# Replacements in a minibinder against peptidyl-tRNA hydrolase

The target is peptidyl-tRNA hydrolase from an uncultured Tateyamaria species.

Target sequence: MKQIIVVNLSLRLPNGKLAAQVAHASVASLLITEPEILSQWLEIGMPKIALKANDDSELLGLHERAEEAGIPSQLIRDAGKTVVTFGTITCLGLGPAKVKEIDAVTKELKLL

Starting binder: ADIAEVPKRIFKKSDDRPEGYLLSIVQAALLIIRDGEDTEEVLEEFIDETPDDFSEEFDEDEEDIKERIREIFEEFTS

Predicted complex (target, then binder):
Amino acid sequence: MKQIIVVNLSLRLPNGKLAAQVAHASVASLLITEPEILSQWLEIGMPKIALKANDDSELLGLHERAEEAGIPSQLIRDAGKTVVTFGTITCLGLGPAKVKEIDAVTKELKLL
Amino acid sequence: ADIAEVPKRIFKKSDDRPEGYLLSIVQAALLIIRDGEDTEEVLEEFIDETPDDFSEEFDEDEEDIKERIREIFEEFTS
Repeated sequence: MKQIIVVNLSLRLPNGKLAAQVAHASVASLLITEPEILSQWLEIGMPKIALKANDDSELLGLHERAEEAGIPSQLIRDAGKTVVTFGTITCLGLGPAKVKEIDAVTKELKLL
Repeated sequence: ADIAEVPKRIFKKSDDRPEGYLLSIVQAALLIIRDGEDTEEVLEEFIDETPDDFSEEFDEDEEDIKERIREIFEEFTS
């Protein structure tokens, strides 16, 4: 089991804010994970990997592919005060899920 | 980014579901907060952002969550 967080490289967030977005994506995804899978992932120490994507379009495509594969998937949007209704996607939380299944969705991405 | 493995001592403390989530939150933050340079400043920025997102989810006081996150971070880095 592992969890993958995919970060939108097109954004220039301060690292503390980016870390908070990544943590939010991790929690949002694990909260929709099947209890048995969640328990197995917790037991092995919650292994996580950060990958990078170039833009919103790539994150949306990954989200759709993950849902089609039955993998927990949650998009995180920045709630900017000037563009609240169209908040930019900051990252995507995937899993936890079986390594082979989640790697198949993310095989083209590079490590952050 | 390689994932820092949670020490068994800290993992046992996470048997309580809310504690396990806090450990996971710090672990996730460490995917971003990796260098020693400016680490304390970046950590405080993260902490200031995080309780607003999670205080309702955990049904706990915001300042207690912040303090617990600092304690976990120190255990990861000690």

All structures and outcomes here are computed predictions, and none has been confirmed by experiment.

## Trial 1: V42D and F46D

In the starting design, our first template, binder Val42 rests on target Asn15, and Phe46 covers target Gly16, Ala19, Ala20 and Ala23. If V42D with F46D is tested, it should come out far behind. No reliable complex emerges, probably because charged side chains suit this largely nonpolar patch poorly.

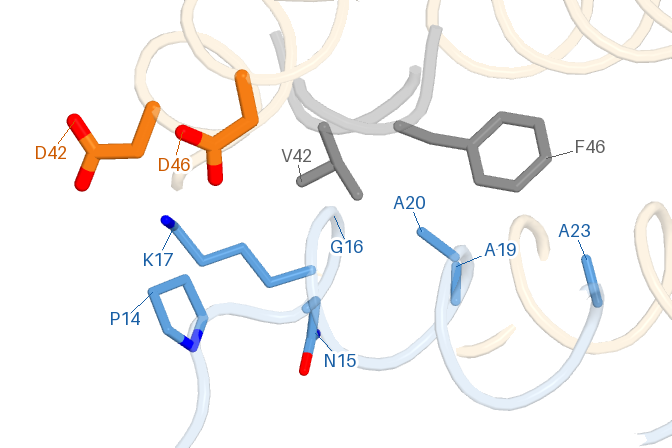
V42D and F46D overlaid on the template near target Asn15, Gly16, Ala19, Ala20 and Ala23, with old side chains gray, new ones orange and target residues blue. In every panel, a dashed line is a polar contact in that particular model; the text follows the consensus of the predictions, so the two can differ.

## Trial 2: A4V and K8R

Neither binder Ala4 nor Lys8 touches the target consistently. A4V with K8R is predicted to favor binding, and this becomes the template. The new side chains also lack steady contacts, but binder Arg17 gains a hydrogen bond to target Ser39, so the benefit may be indirect.

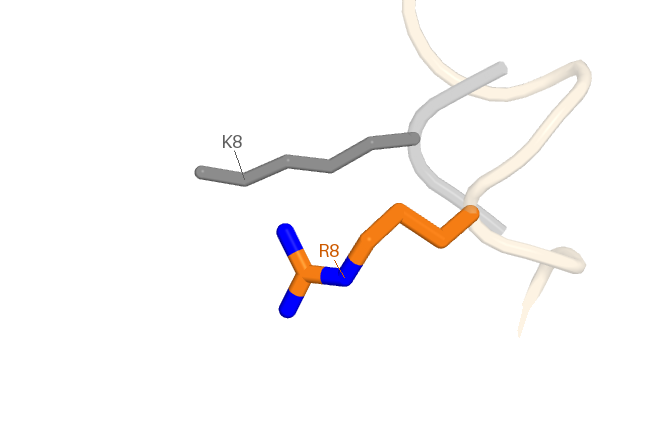
K8R, with no target residue close enough to draw.

## Trial 3: V6Q and F11Y

Binder Val6 grazes target Gly45 and Met46, while Phe11 lies against target Ile44 and Gly45. My read on V6Q with F11Y is a probable loss in predicted affinity. Gln6 makes no lasting contact and Tyr11 shifts to target Met46. Binder Asp53 gains a hydrogen bond to target His24, but binder Gln27 loses one to the Met46 backbone. Added polarity may unsettle this edge.

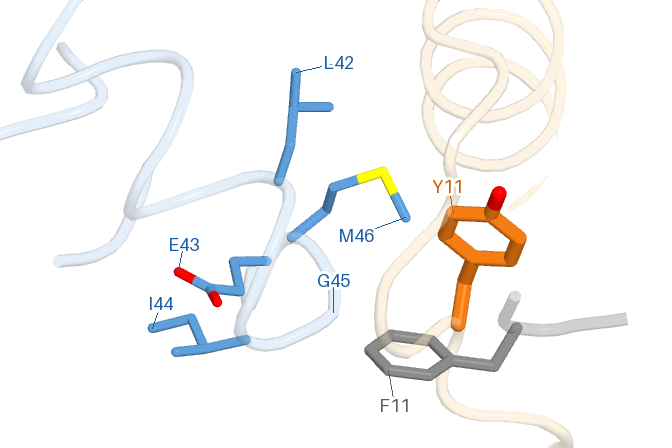
F11Y beside target Leu42 through Met46.

## Trial 4: L31A and R34E

Binder Leu31 sits on the target strand at Lys48, Ile49 and Ala50, while Arg34 has no stable partner. L31A with R34E should fall far behind the template, and the model cannot place the binder confidently. Alanine probably leaves a gap over the strand, though the charge reversal could also matter.

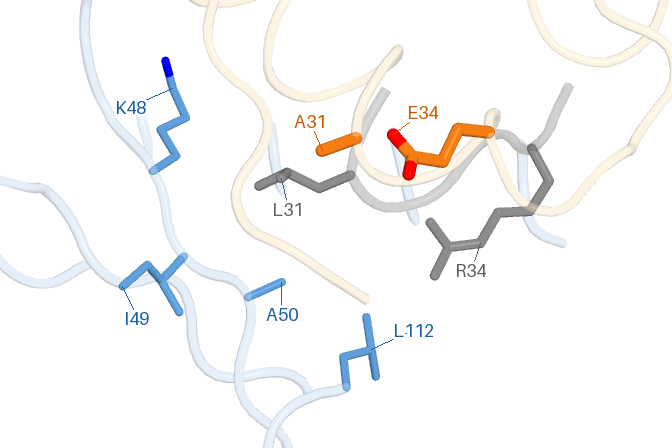
L31A and R34E near target Lys48, Ile49, Ala50 and Leu112.

## Trial 5: R17L and Q27K

Binder Arg17 hydrogen-bonds to target Ser39 and touches Leu42. Binder Gln27 hydrogen-bonds to target Lys48 and the backbone of Gly45 and Met46. R17L with Q27K is predicted to disfavor binding strongly, leaving no dependable complex. Leucine's side chain cannot hydrogen-bond, and the new lysine may repel target Lys48.

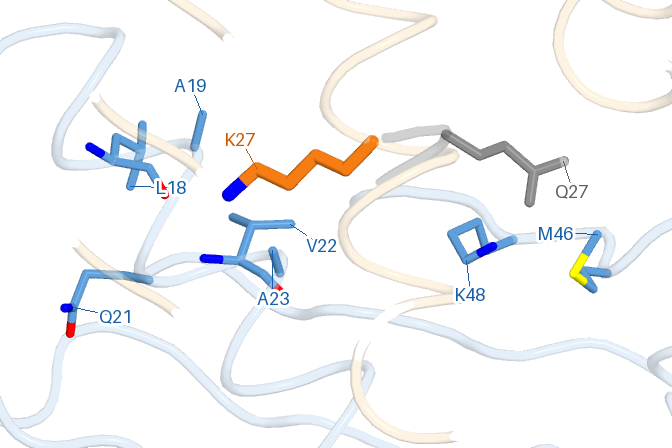
Q27K overlaid on the template near target Val22, Met46 and Lys48.

## Trial 6: V6I and E49D

Binder Val6 brushes target Gly45 and Met46, and Glu49 lies along target Lys17, forming a salt bridge. I read V6I with E49D as probably no real difference in predicted affinity, so the template stays. Ile6 remains peripheral, and Asp49 gives up the packing but keeps the salt bridge, suggesting that charge matters more than length here.

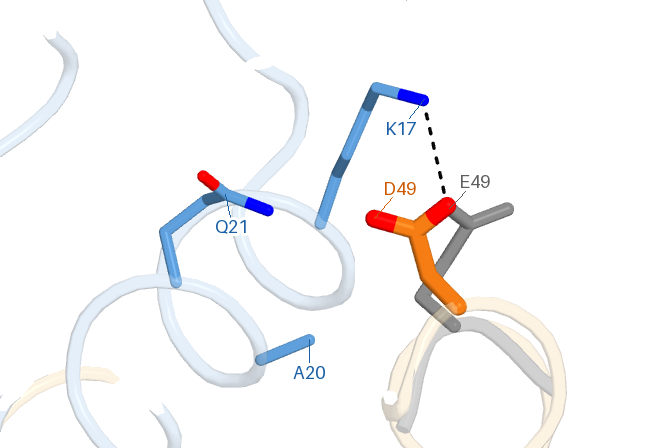
E49D beside target Lys17, Ala20 and Gln21.

## Trial 7: Y21W and E37Y

Binder Tyr21 leans on target Leu30 and Leu38, while Glu37 skims target Asn15. If tested, Y21W with E37Y should trail the template. Trp21 keeps only Leu30, Tyr37 finds no steady partner, and binder Arg17 loses its bond to target Ser39. The larger ring at 21 may fit the leucines less well.

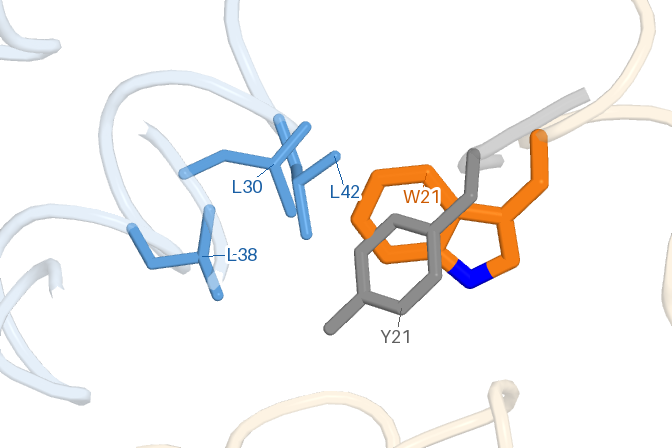
Y21W near target Leu30, Leu38 and Leu42.

## Trial 8: I25L and L31F

Binder Ile25 contacts target Val27, and binder Leu31 covers target Lys48 through Ala50. I25L with L31F is expected to weaken binding greatly, and no convincing arrangement is found. Both replacements stay hydrophobic, which points to shape: a rigid ring may not fit against the strand, although Leu25 could share the blame.

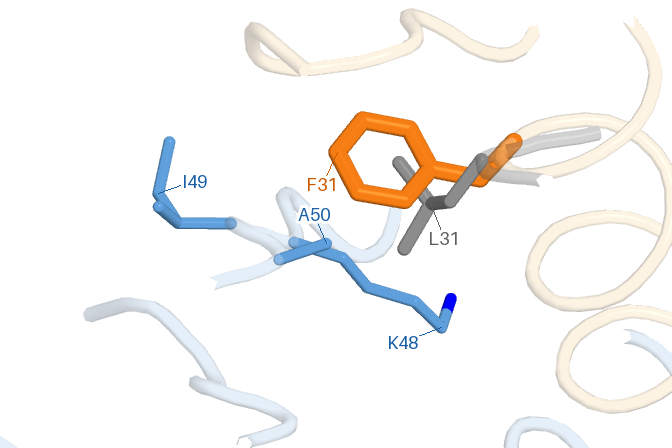
L31F beside target Lys48, Ile49 and Ala50.

## Trial 9: A29F and E37W

Binder Ala29 and Glu37 only just reach target Ala19 and Asn15, respectively. My read on A29F with E37W is little change in predicted affinity, and neither is kept. Both rings settle onto those partners, but binder Ile32, Ile33 and Phe46 lose their respective contacts with target Asn15, Ala19 and Gly16. The extra bulk seems merely to redistribute the packing.

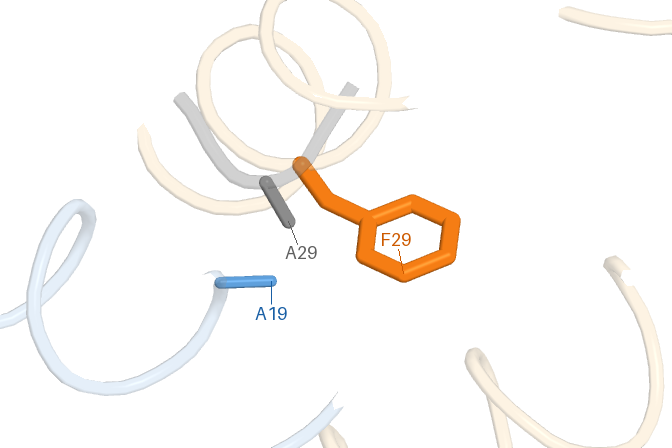
A29F beside target Ala19.

## Trial 10: P7S and L31M

Binder Pro7 has no regular contact, and Leu31 rests on target Lys48 through Ala50. P7S with L31M should come out ahead, and it becomes the template.

Met31 holds the same strand and also reaches target Ile5, plausibly because it is long and flexible where alanine is short and phenylalanine rigid. Ser7 meets target Gly45, binder Val4 gains target Gly45 and Pro47, and binder Arg8 gains target Ile44. Removing proline may let the first helix settle closer, although binder Phe11 leaves target Gly45 and Gln27 loses its bond to target Met46. The credit cannot be split.

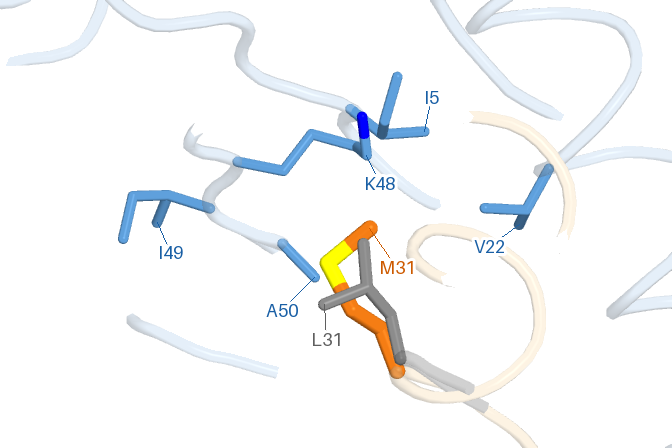
L31M among target Ile5, Val22, Lys48, Ile49 and Ala50.

## Trial 11: Y21Q and E57Q

Binder Tyr21 now touches target Leu30 and Leu31, and binder Glu57 also meets that Leu31. Y21Q with E57Q is predicted to disfavor binding heavily, and the binder's placement becomes uncertain. Glutamine is probably a poor substitute for a ring against leucines, though the lost charge at 57 may contribute.

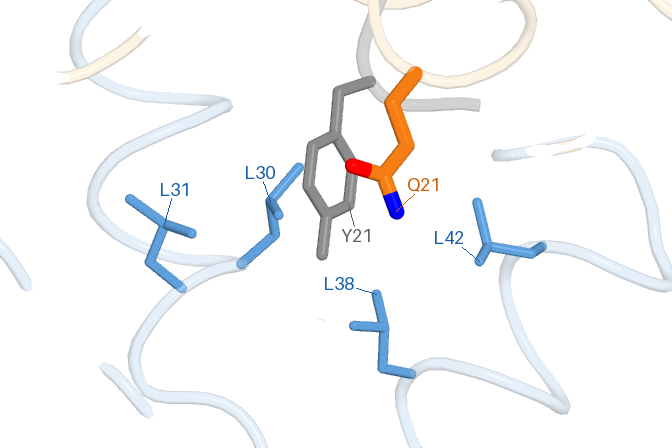
Y21Q near target Leu30, Leu31, Leu38 and Leu42.

## Trial 12: L23E and E49R

Binder Leu23 lies against target Met46, and Glu49 pairs with target Lys17. I read L23E with E49R as a large loss in predicted affinity. No trustworthy complex forms, and either replacement could explain it: Glu23 would put a charge against methionine, while Arg49 would face another positive charge.

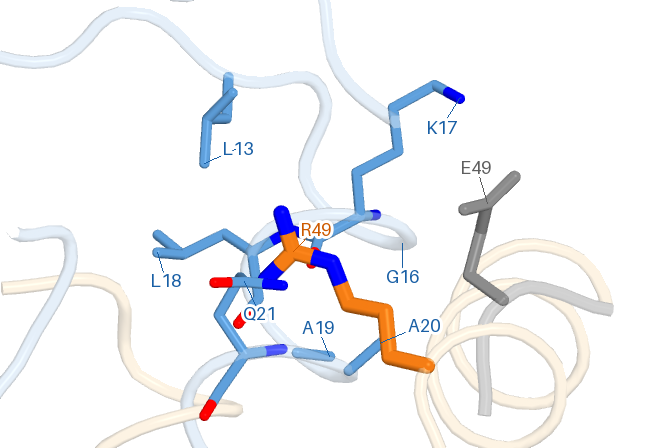
E49R overlaid on the template near target Gly16, Lys17 and Ala20.

## Trial 13: Y21A and F54Y

Binder Tyr21 covers target Leu30 and Leu31, and Phe54 covers target His24 and Val27. If tested, Y21A with F54Y should land behind the template. Ala21 reaches only Leu30, and Tyr54 loses steady contact altogether. Thinner nonpolar coverage of this target helix is the likely cost.

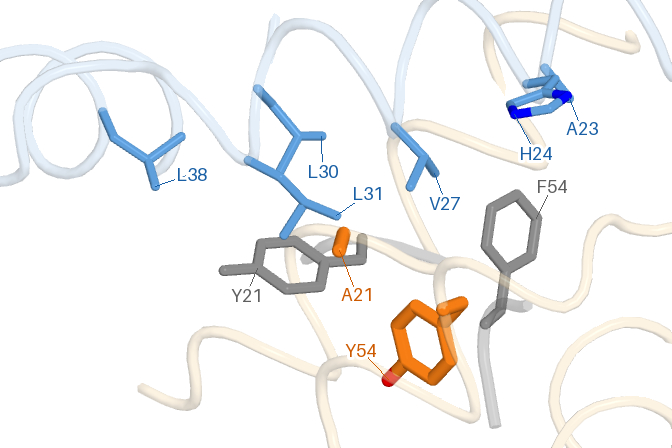
Y21A and F54Y near target His24, Val27, Leu30 and Leu31.

## Trial 14: I25A and E45N

Binder Ile25 spans target Ala23 and Val27, while Glu45 hydrogen-bonds to the backbone of target Gly16. I25A with E45N is predicted to disfavor binding. Ala25 misses Val27, and Asn45 touches Gly16 without the bond. Binder Ala29 gains target Ala19, but Val4 and Met31 lose target Pro47 and Ile5, respectively. Both new side chains may simply be too short.

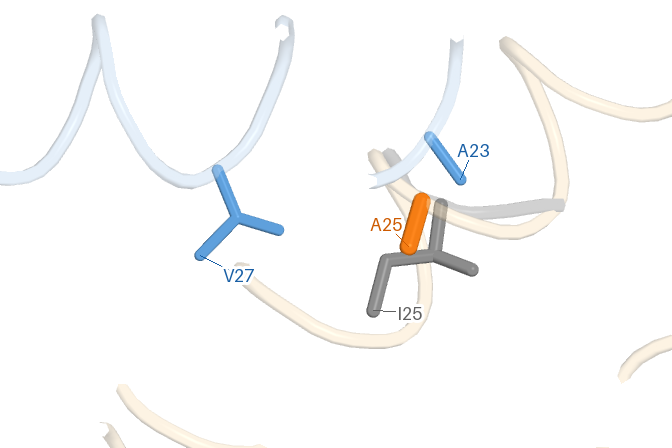
I25A beside target Ala23 and Val27.

## Trial 15: R8H and G20V

Binder Arg8 rests on target Ile44, and Gly20 sits at the fringe of target Leu42 and Met46. My read on R8H with G20V is a steep drop in predicted affinity. His8 keeps Ile44 and hydrogen-bonds to the backbone there and at Gly45, while Val20 meets Leu42. However, binder Val4 loses target Gly45 and Pro47, and Arg17 loses target Leu38. Valine may act as a wedge where glycine allowed a close approach.

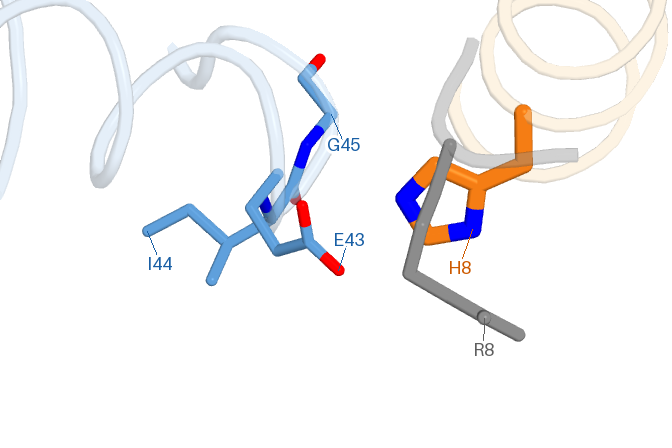
R8H near target Glu43, Ile44 and Gly45.

## Trial 16: S24D and E60R

Binder Ser24 hydrogen-bonds to target Ser26 and Lys48, while Glu60 has no consistent contact. S24D with E60R should finish ahead, and both are carried forward.

Asp24 keeps the Ser26 bond, lies against target Trp41 and forms a salt bridge with Lys48. That pairing may outweigh the packing that binder Arg17, Ile25 and Gln27 lose with target Leu38, Val27 and Met46, respectively. Arg60 still has no partner, though an indirect contribution is possible.

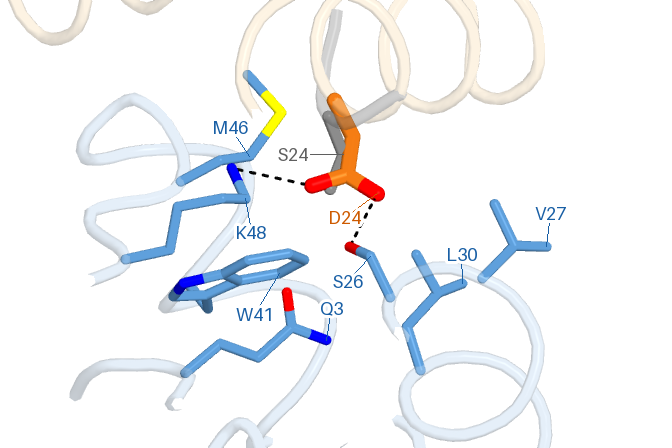
S24D among target Ser26, Trp41, Met46 and Lys48.

## Trial 17: R8W and E57Y

Binder Arg8 touches target Ile44, and Glu57 touches target Leu31. R8W with E57Y is predicted to disfavor binding sharply. Yet both contacts survive, Trp8 hydrogen-bonds to the backbone of target Glu43, and binder Tyr57 and Ile25 both gain target Val27. The contacts do not explain this loss.

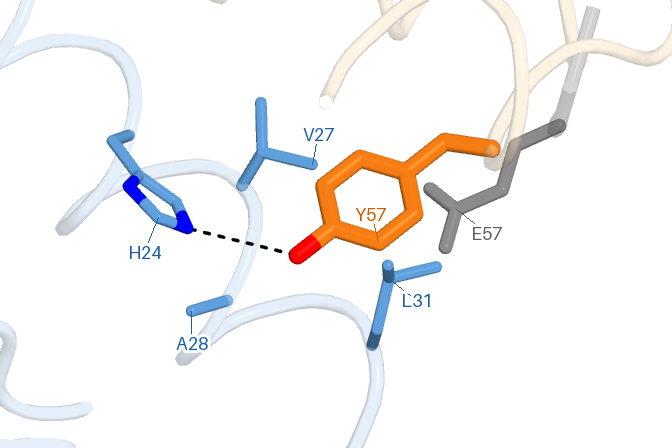
E57Y near target His24, Val27, Ala28 and Leu31.

## What the target wants from a binder

The best design is the template from trial 16, carrying A4V, P7S, K8R, S24D, L31M and E60R. It is predicted to bind far better than the start, with a confidently modelled interface.

Final binder: ADIVEVSRRIFKKSDDRPEGYLLDIVQAALMIIRDGEDTEEVLEEFIDETPDDFSEEFDRDEEDIKERIREIFEEFTS

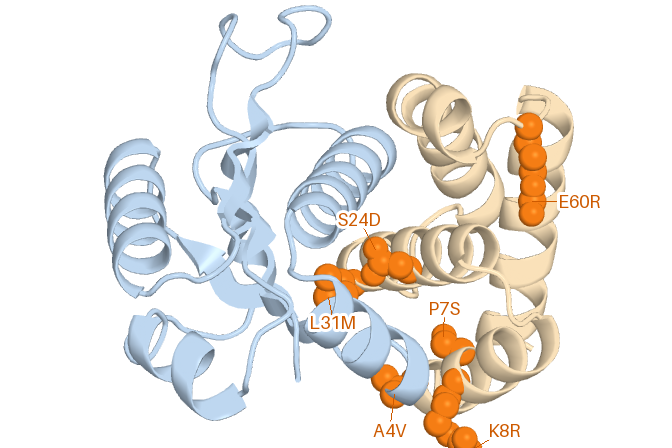
The final complex, with the target pale blue, the binder pale orange and side chains that differ from the start as orange spheres.

Because replacements came in pairs, preferences at single positions are inferences. The predictions favor nonpolar coverage of the target helix from Ala19 to Leu31, supplied by binder Tyr21, Ile25, Ala28, Ile32, Phe46 and Phe54. They also favor flexible Met31 against target Ile5 and Lys48 through Ala50. Binder Val4, Ser7, Arg8, Phe11 and Leu23 line the target stretch from Leu42 to Pro47.

Around that packing, the favored designs match each target lysine with an acid: binder Asp24 for Lys48, and glutamate or aspartate at 49 for Lys17. They retain hydrogen bonds from binder Arg17 to target Ser39, Gln27 to target Gly45 and Lys48, and Glu45 to target Gly16.

The predictions argue against positive charges facing those lysines, acids at binder positions 23, 42 and 46, and shrinking the side chains at 21, 25 or 31. Rings at 8 or 31 and valine at 20 also appear only in designs that fare much worse, and extra contacts alone do not guarantee better predicted binding.